Designing a minibinder against odorant binding protein 1 from Coccoidea

A tyrosine at the end of a helix is the landmark of this site on odorant binding protein 1 from Coccoidea (scale insects), touched by two helices of the starting 88-residue minibinder. All structures and effects on binding described here come from computer prediction, not laboratory measurement.

Target sequence: MTILAYVLIKGDAILGSEENRIKTIYAKCKQETQIDENEMNSFKNMELPSSSKGKCMMGCLMREASILVNGKFNKDGATKVAERYYASRQDDMEKARQVIDTCEKQVENETEECEIASKIATCVIEQAQTVGLNSVPQG

Starting binder: DEEEEEEDEFLRLFLENAREYIQVRKEAPNLDDEEVAEKFREIKERAVARFAARQGHGPPPGHPPHGRRKLLFLNLLLLLIAGILLNN

A model of the two together, with the target as the first chain:
Amino acid sequence: MTILAYVLIKGDAILGSEENRIKTIYAKCKQETQIDENEMNSFKNMELPSSSKGKCMMGCLMREASILVNGKFNKDGATKVAERYYASRQDDMEKARQVIDTCEKQVENETEECEIASKIATCVIEQAQTVGLNSVPQG
Amino acid sequence: DEEEEEEDEFLRLFLENAREYIQVRKEAPNLDDEEVAEKFREIKERAVARFAARQGHGPPPGHPPHGRRKLLFLNLLLLLIAGILLNN
Repeated sequence: MTILAYVLIKGDAILGSEENRIKTIYAKCKQETQIDENEMNSFKNMELPSSSKGKCMMGCLMREASILVNGKFNKDGATKVAERYYASRQDDMEKARQVIDTCEKQVENETEECEIASKIATCVIEQAQTVGLNSVPQG
Repeated sequence: DEEEEEEDEFLRLFLENAREYIQVRKEAPNLDDEEVAEKFREIKERAVARFAARQGHGPPPGHPPHGRRKLLFLNLLLLLIAGILLNN
């Protein structure tokens, strides 16, 4: 009981500093893109952005996540994140690799980071649906 | 918990999911890959449940789920959070 409460309190203190880092990244990306409140509505509704600044907001977040590096899609970064979700399910991990490979091809001729981010986000959502990869375990 | 938070609903959702992810990240050195992956799926399931509740407090089982693309977008968001936290 007391030990459990101590762990939760200690977790909250450490969470505070990590939470501040996330807030800083979020504020940095909003300022970098100059995205306004109307364009943020896409994210609030869990919809992909269609505006230029919305695409760049996605790109900034992807860059901070190492999914984009030097303005290009980072296949290795995307694969590492996929492994954290699907390492225990080899058929799901194989599907995730297919999504990553397909989406890398779709942006291979794109040079603009914001457009790469938009196309990657769209491609991942569509291809995950197509191959049967989703947030709910399929068994 | 009604503490002063920013009025930005997206940031609020982002932080709520980050809190759970940060907790798993601290436990990850002691967990094998299968347990880590299972915990991350649990975070996604809870995030989906919170999203459905905020959409109108309507009964999620009372209507057909139309939000598969929104669920997949939420998974992309969680991937972004995971990548941000891994990169320090």

That landmark is the target's Tyr85. Each candidate is made from the running best and compared with it, and every mutation is in the binder.

1. Q: Binder Leu80 rests on target Leu61 and Met62, and binder Ile84 on target Ile25, Glu64 and Ala65. What follows from leucine 80 to phenylalanine with isoleucine 84 to glutamate? A: The candidate ranks lower. The binder shifts, bringing Phe80 against target Val81 and Tyr85, while Glu84 meets target Ala65 and Val81 and forms a salt bridge with target Arg84. The new ion pair probably cannot repay the lost hydrophobic packing, though neither mutation is tested alone.

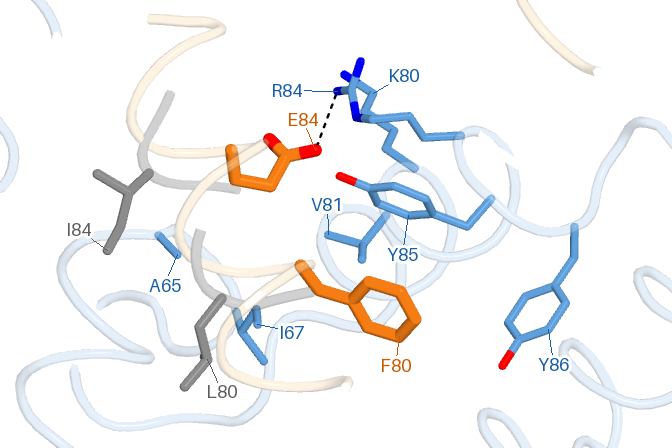
Leucine 80 to phenylalanine and isoleucine 84 to glutamate near target Val81, Arg84 and Tyr85, with old side chains gray, new ones orange and target residues blue. Each close-up shows one of several predicted models, with close polar atoms joined by dashes; the text goes by what most predictions agree on, which may be fewer bonds.

2. Q: Binder Leu79 lies against target Val81 and Tyr85. How does leucine 79 to isoleucine fare? A: It is predicted to be neutral, and the starting design stays. Ile79 keeps both partners, so moving the branch point of an equally large side chain seems to matter little.

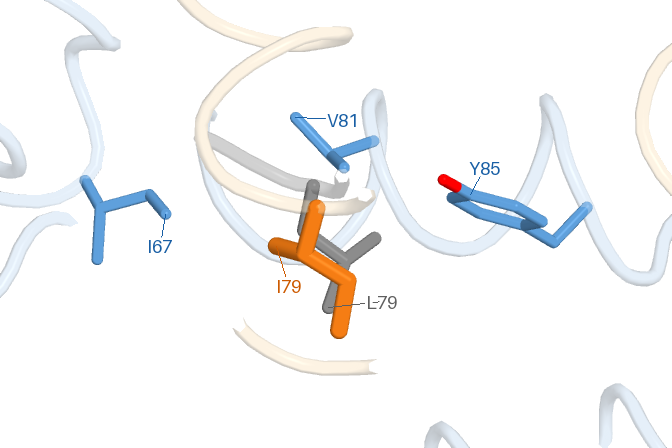
Leucine 79 to isoleucine, with target Ile67, Val81 and Tyr85.

3. Q: Binder Phe73 sits among target Phe43, Met46, Glu47, Leu48, Met58 and Ile125. What does phenylalanine 73 to tryptophan do? A: The ranking is about the same. Trp73 retains all these partners except Glu47. This mostly hydrophobic pocket apparently accommodates a larger ring without rewarding it.

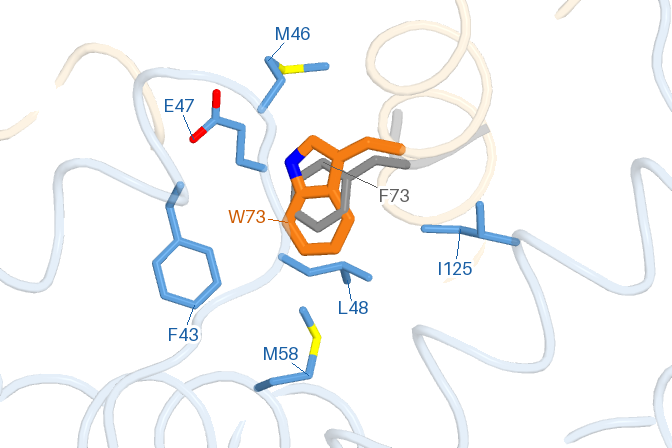
Phenylalanine 73 to tryptophan among target Phe43, Met46, Leu48, Met58 and Ile125.

4. Q: With binder Phe73 still in that pocket, what about phenylalanine 73 to isoleucine? A: This mutation is predicted to be neutral. Ile73 touches target Met46, Glu47, Leu48 and Ile125 but no longer reaches Phe43 or Met58, while binder Leu77 picks up target Met46. The pocket seems to accept hydrophobic side chains of several sizes, aromatic or not.

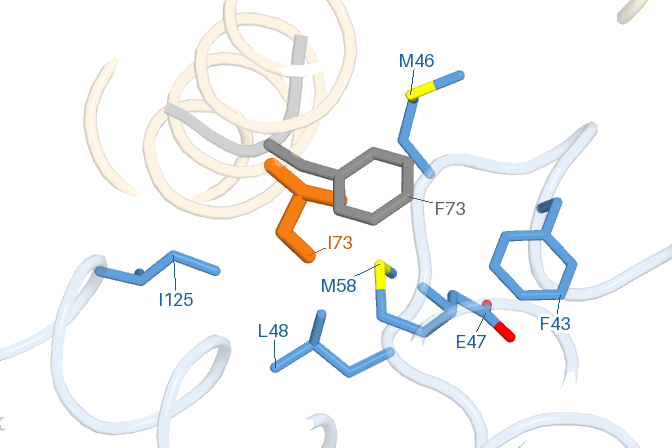
Phenylalanine 73 to isoleucine among target Phe43, Met46, Leu48, Met58 and Ile125.

5. Q: Binder Ala18 only grazes target Ile22. What is the effect of alanine 18 to valine? A: The candidate ranks level with the running best. Val18 now makes proper contact with target Ile22, but binder Leu15 and Leu85 already cover that residue, so the addition may be redundant.

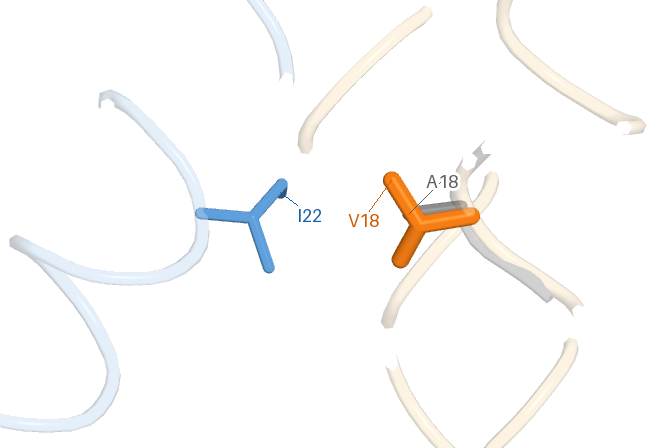
Alanine 18 to valine beside target Ile22.

6. Q: Binder Phe40 leans on target Arg84 and Tyr85, and binder Ile84 on target Ile25, Glu64 and Ala65. What comes of phenylalanine 40 to leucine with isoleucine 84 to valine? A: The pair is predicted to be deleterious. Leu40 touches only target Arg84. Val84 keeps the old partners and adds a backbone hydrogen bond to target Arg21. Valine may fill its hollow less snugly, but the contacts do not settle which mutation is responsible.

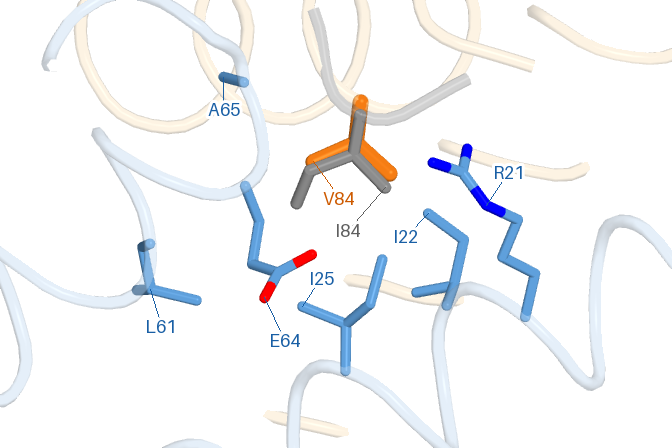
Isoleucine 84 to valine, with target Arg21, Ile25, Glu64 and Ala65.

7. Q: Binder Asp8 hydrogen-bonds to target Tyr26 and forms a salt bridge with target Lys30, while binder Leu15 touches target Ile22 and Lys23. How do aspartate 8 to lysine and leucine 15 to phenylalanine perform together? A: They rank lower. Lys8 finds no stable partner, whereas Phe15 keeps the old contacts and adds target Glu19. Reversing the charge near target Lys30 is a plausible cause, although binder Glu7 takes over the salt bridge and Phe15 may also contribute.

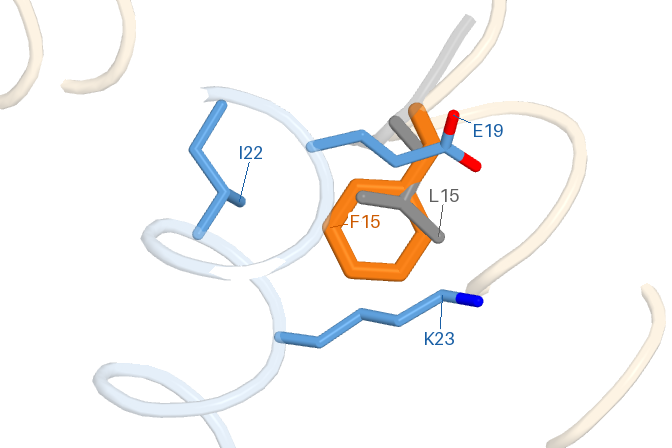
Leucine 15 to phenylalanine, with target Glu19, Ile22 and Lys23.

8. Q: Binder Leu11 rests on target Tyr26, and binder Gly83 just brushes target Glu64, Ala65 and Val81. What happens with leucine 11 to methionine and glycine 83 to phenylalanine? A: The combination is predicted to be strongly deleterious. The model cannot place the binder reliably, so there are no new contacts to read. A bulky ring may not fit where glycine approaches the target so closely, but a role for Met11 cannot be excluded.

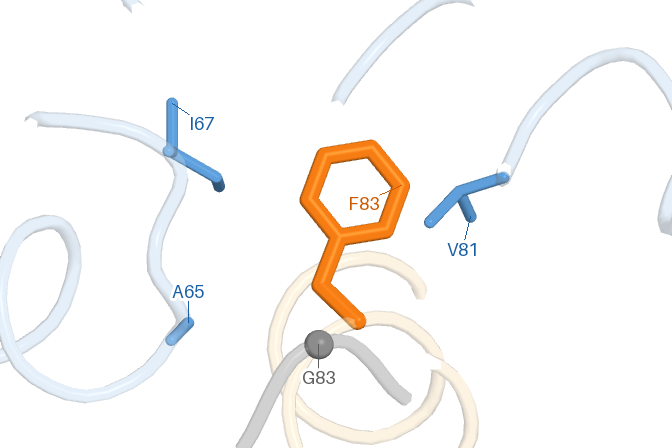
Glycine 83 to phenylalanine, with target Ala65, Ile67 and Val81.

9. Q: Binder Lys44 lies along target Tyr85, and binder Phe73 occupies the pocket by target Met46. What results from lysine 44 to histidine with phenylalanine 73 to tryptophan? A: This candidate ranks lower. His44 still touches target Tyr85, while Trp73 loses target Ile125 and hydrogen-bonds to the backbone of target Glu47. Since tryptophan alone is neutral, suspicion falls on the shorter, largely uncharged histidine, or on the two in combination.

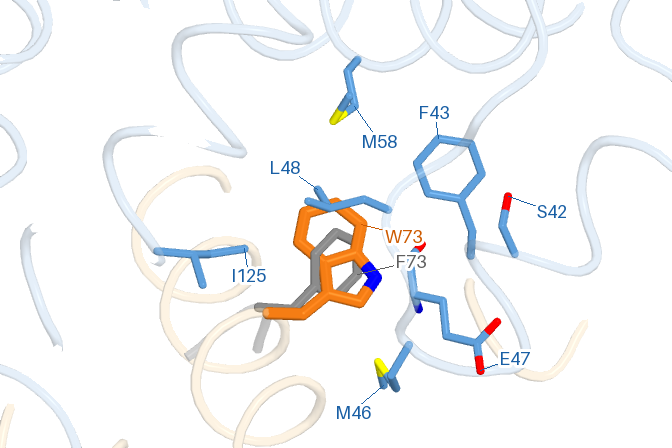
Phenylalanine 73 to tryptophan, with target Phe43, Met46, Glu47, Leu48 and Ile125.

10. Q: Binder Phe14 contacts target Ile22, and binder Arg19 forms a salt bridge with target Glu19. Where do phenylalanine 14 to isoleucine and arginine 19 to glutamine leave the design? A: Together they are predicted to be neutral. Ile14 hardly reaches target Ile22, and Gln19 replaces the salt bridge with a hydrogen bond to the same glutamate. Neither the ring nor the charge looks essential, though opposing effects could cancel.

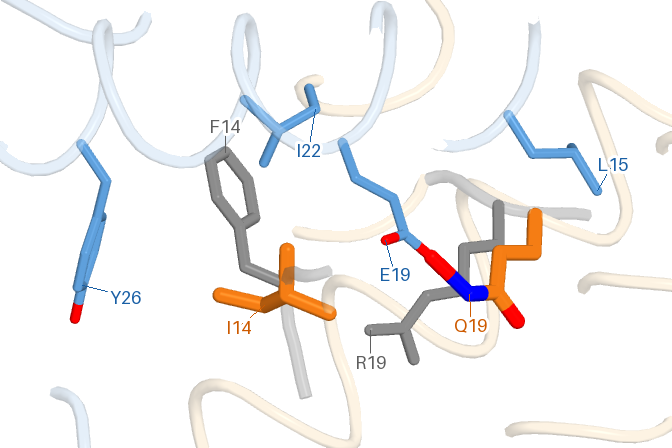
Phenylalanine 14 to isoleucine and arginine 19 to glutamine, with target Glu19 and Ile22.

11. Q: Binder Leu79 touches target Val81 and Tyr85, and binder Gly83 skims target Glu64, Ala65 and Val81. What follows from leucine 79 to phenylalanine with glycine 83 to alanine? A: The pair is predicted to be beneficial and becomes the running best. Phe79 keeps both partners and extends to target Ala78 and Ala82, while Ala83 meets target Ile67. The ring probably covers more hydrophobic surface, and alanine may fill a small gap while steadying the binder's helix. Their separate shares are unknown.

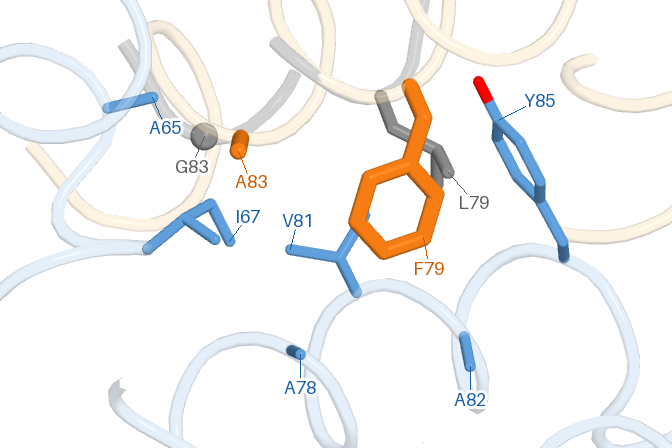
Leucine 79 to phenylalanine and glycine 83 to alanine, with target Ile67, Ala78, Val81, Ala82 and Tyr85.

12. Q: Binder Phe10 nestles among target Tyr26, Met40 and Phe43. What does phenylalanine 10 to glutamine do? A: The design ranks lower. Of those partners, Gln10 retains only Met40. A polar amide is probably a poor substitute for a ring against the target's two aromatic side chains.

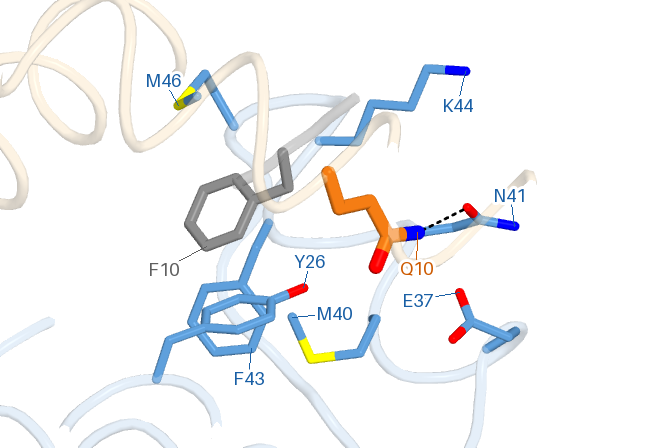
Phenylalanine 10 to glutamine, with target Tyr26, Met40 and Phe43.

13. Q: Binder Phe51 lies against target Met46. How does phenylalanine 51 to alanine fare? A: The mutation is predicted to be deleterious. Ala51 has no lasting contact with the target, and binder Leu78 loses its backbone hydrogen bond to target Tyr85. The ring likely helps enclose the methionine and may also brace the binder's helices.

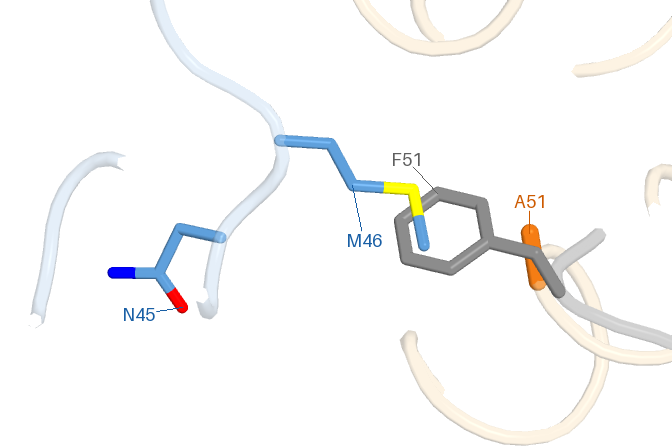
Phenylalanine 51 to alanine, with target Asn45 and Met46.

14. Q: Binder Phe40 covers target Arg84 and Tyr85, and binder Leu72 touches target Ile125 and Gln129. What comes of phenylalanine 40 to lysine with leucine 72 to alanine? A: The result ranks lower. Lys40 trades its packing for a hydrogen bond to the backbone of target Arg84, and Ala72 reaches only target Ile125. Both mutations give up nonpolar contact, and lysine brings a positive charge near an arginine, so either could account for the drop.

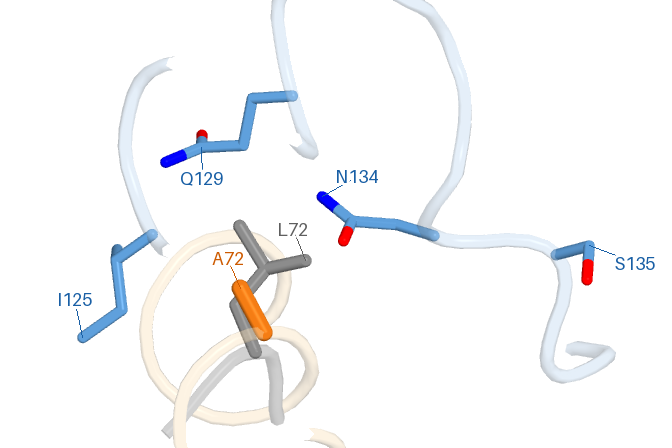
Leucine 72 to alanine, with target Ile125 and Gln129.

15. Q: Binder Glu9 has no regular partner on the target, and binder Phe40 still covers target Arg84 and Tyr85. What is the effect of glutamate 9 to proline with phenylalanine 40 to leucine? A: This candidate ranks higher and is carried forward. Pro9 touches target Lys44, and Leu40 keeps both partners, including the tyrosine it misses in candidate 6. Proline suits the start of a helix and may steady the binder's first one, but neither mutation can be credited alone.

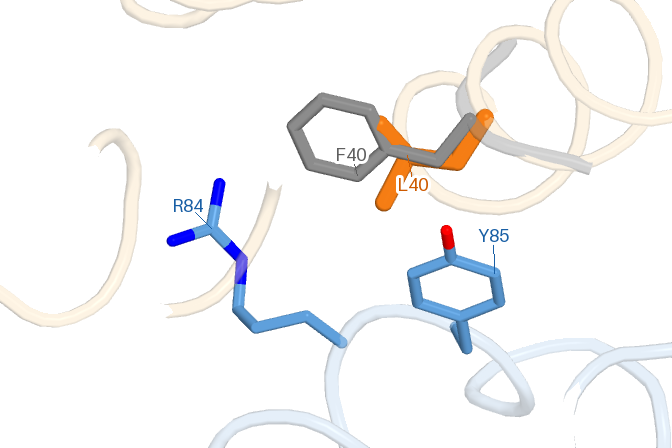
Phenylalanine 40 to leucine, with target Arg84 and Tyr85.

16. Q: Binder Phe14 now touches target Ile22 and Leu61. What happens with phenylalanine 14 to valine? A: It is predicted to be beneficial and becomes the running best. Val14 only brushes target Ile22, so its own contacts do not explain the gain. Elsewhere, binder Phe10 replaces Pro9 against target Lys44, binder Arg68 reaches target Val136, and binder Leu86 forms a backbone hydrogen bond to target Arg84. A smaller side chain may let the helices settle differently, although isoleucine here, in another background and with a second mutation, brings no gain.

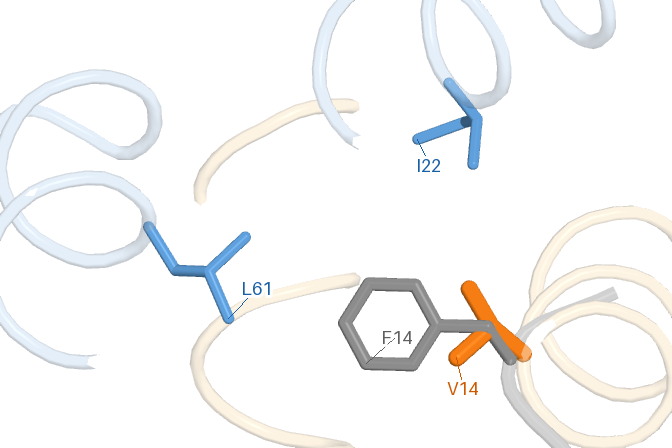
Phenylalanine 14 to valine, with target Ile22 and Leu61.

Candidate 16 is the best overall, ranking far higher than the start, with a confidently predicted interface. It carries glutamate 9 to proline, phenylalanine 14 to valine, phenylalanine 40 to leucine, leucine 79 to phenylalanine and glycine 83 to alanine.

Final binder: DEEEEEEDPFLRLVLENAREYIQVRKEAPNLDDEEVAEKLREIKERAVARFAARQGHGPPPGHPPHGRRKLLFLNLLLFLIAAILLNN

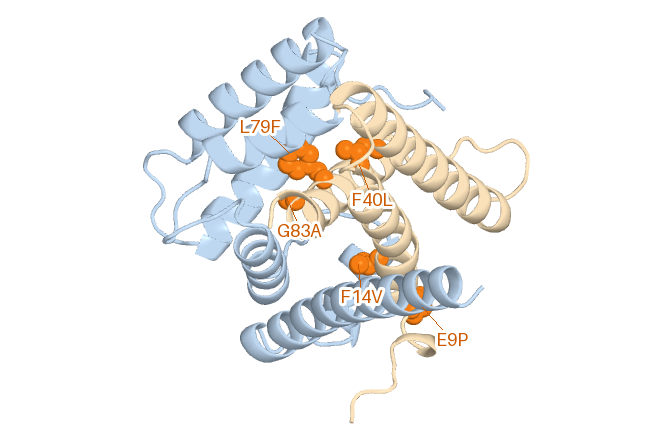
The whole final complex, with the target pale blue, the binder pale orange and side chains that differ from the start as orange spheres.

The predictions favor hydrophobic coverage of the target around Met46 and Tyr85. Near target Met46, that means rings at binder positions 10 and 51, and a hydrophobic residue at 73, where phenylalanine, tryptophan and isoleucine all serve. Near target Tyr85, they favor Phe79 paired with a small Ala83, and a nonpolar residue at 40. Binder position 14 does well with valine, while 19 appears to tolerate glutamine, and proline at 9 is favored together with Leu40.

On the less certain evidence of paired mutations, the predictions also favor keeping binder Asp8 by target Tyr26 and Lys30, along with binder Lys44, Leu72, Leu80 and Ile84. They argue against glutamine at binder position 10 and alanine at 51 and, more tentatively, against bulk at 83, a positive charge at 8 or 40, and a negative charge at 84.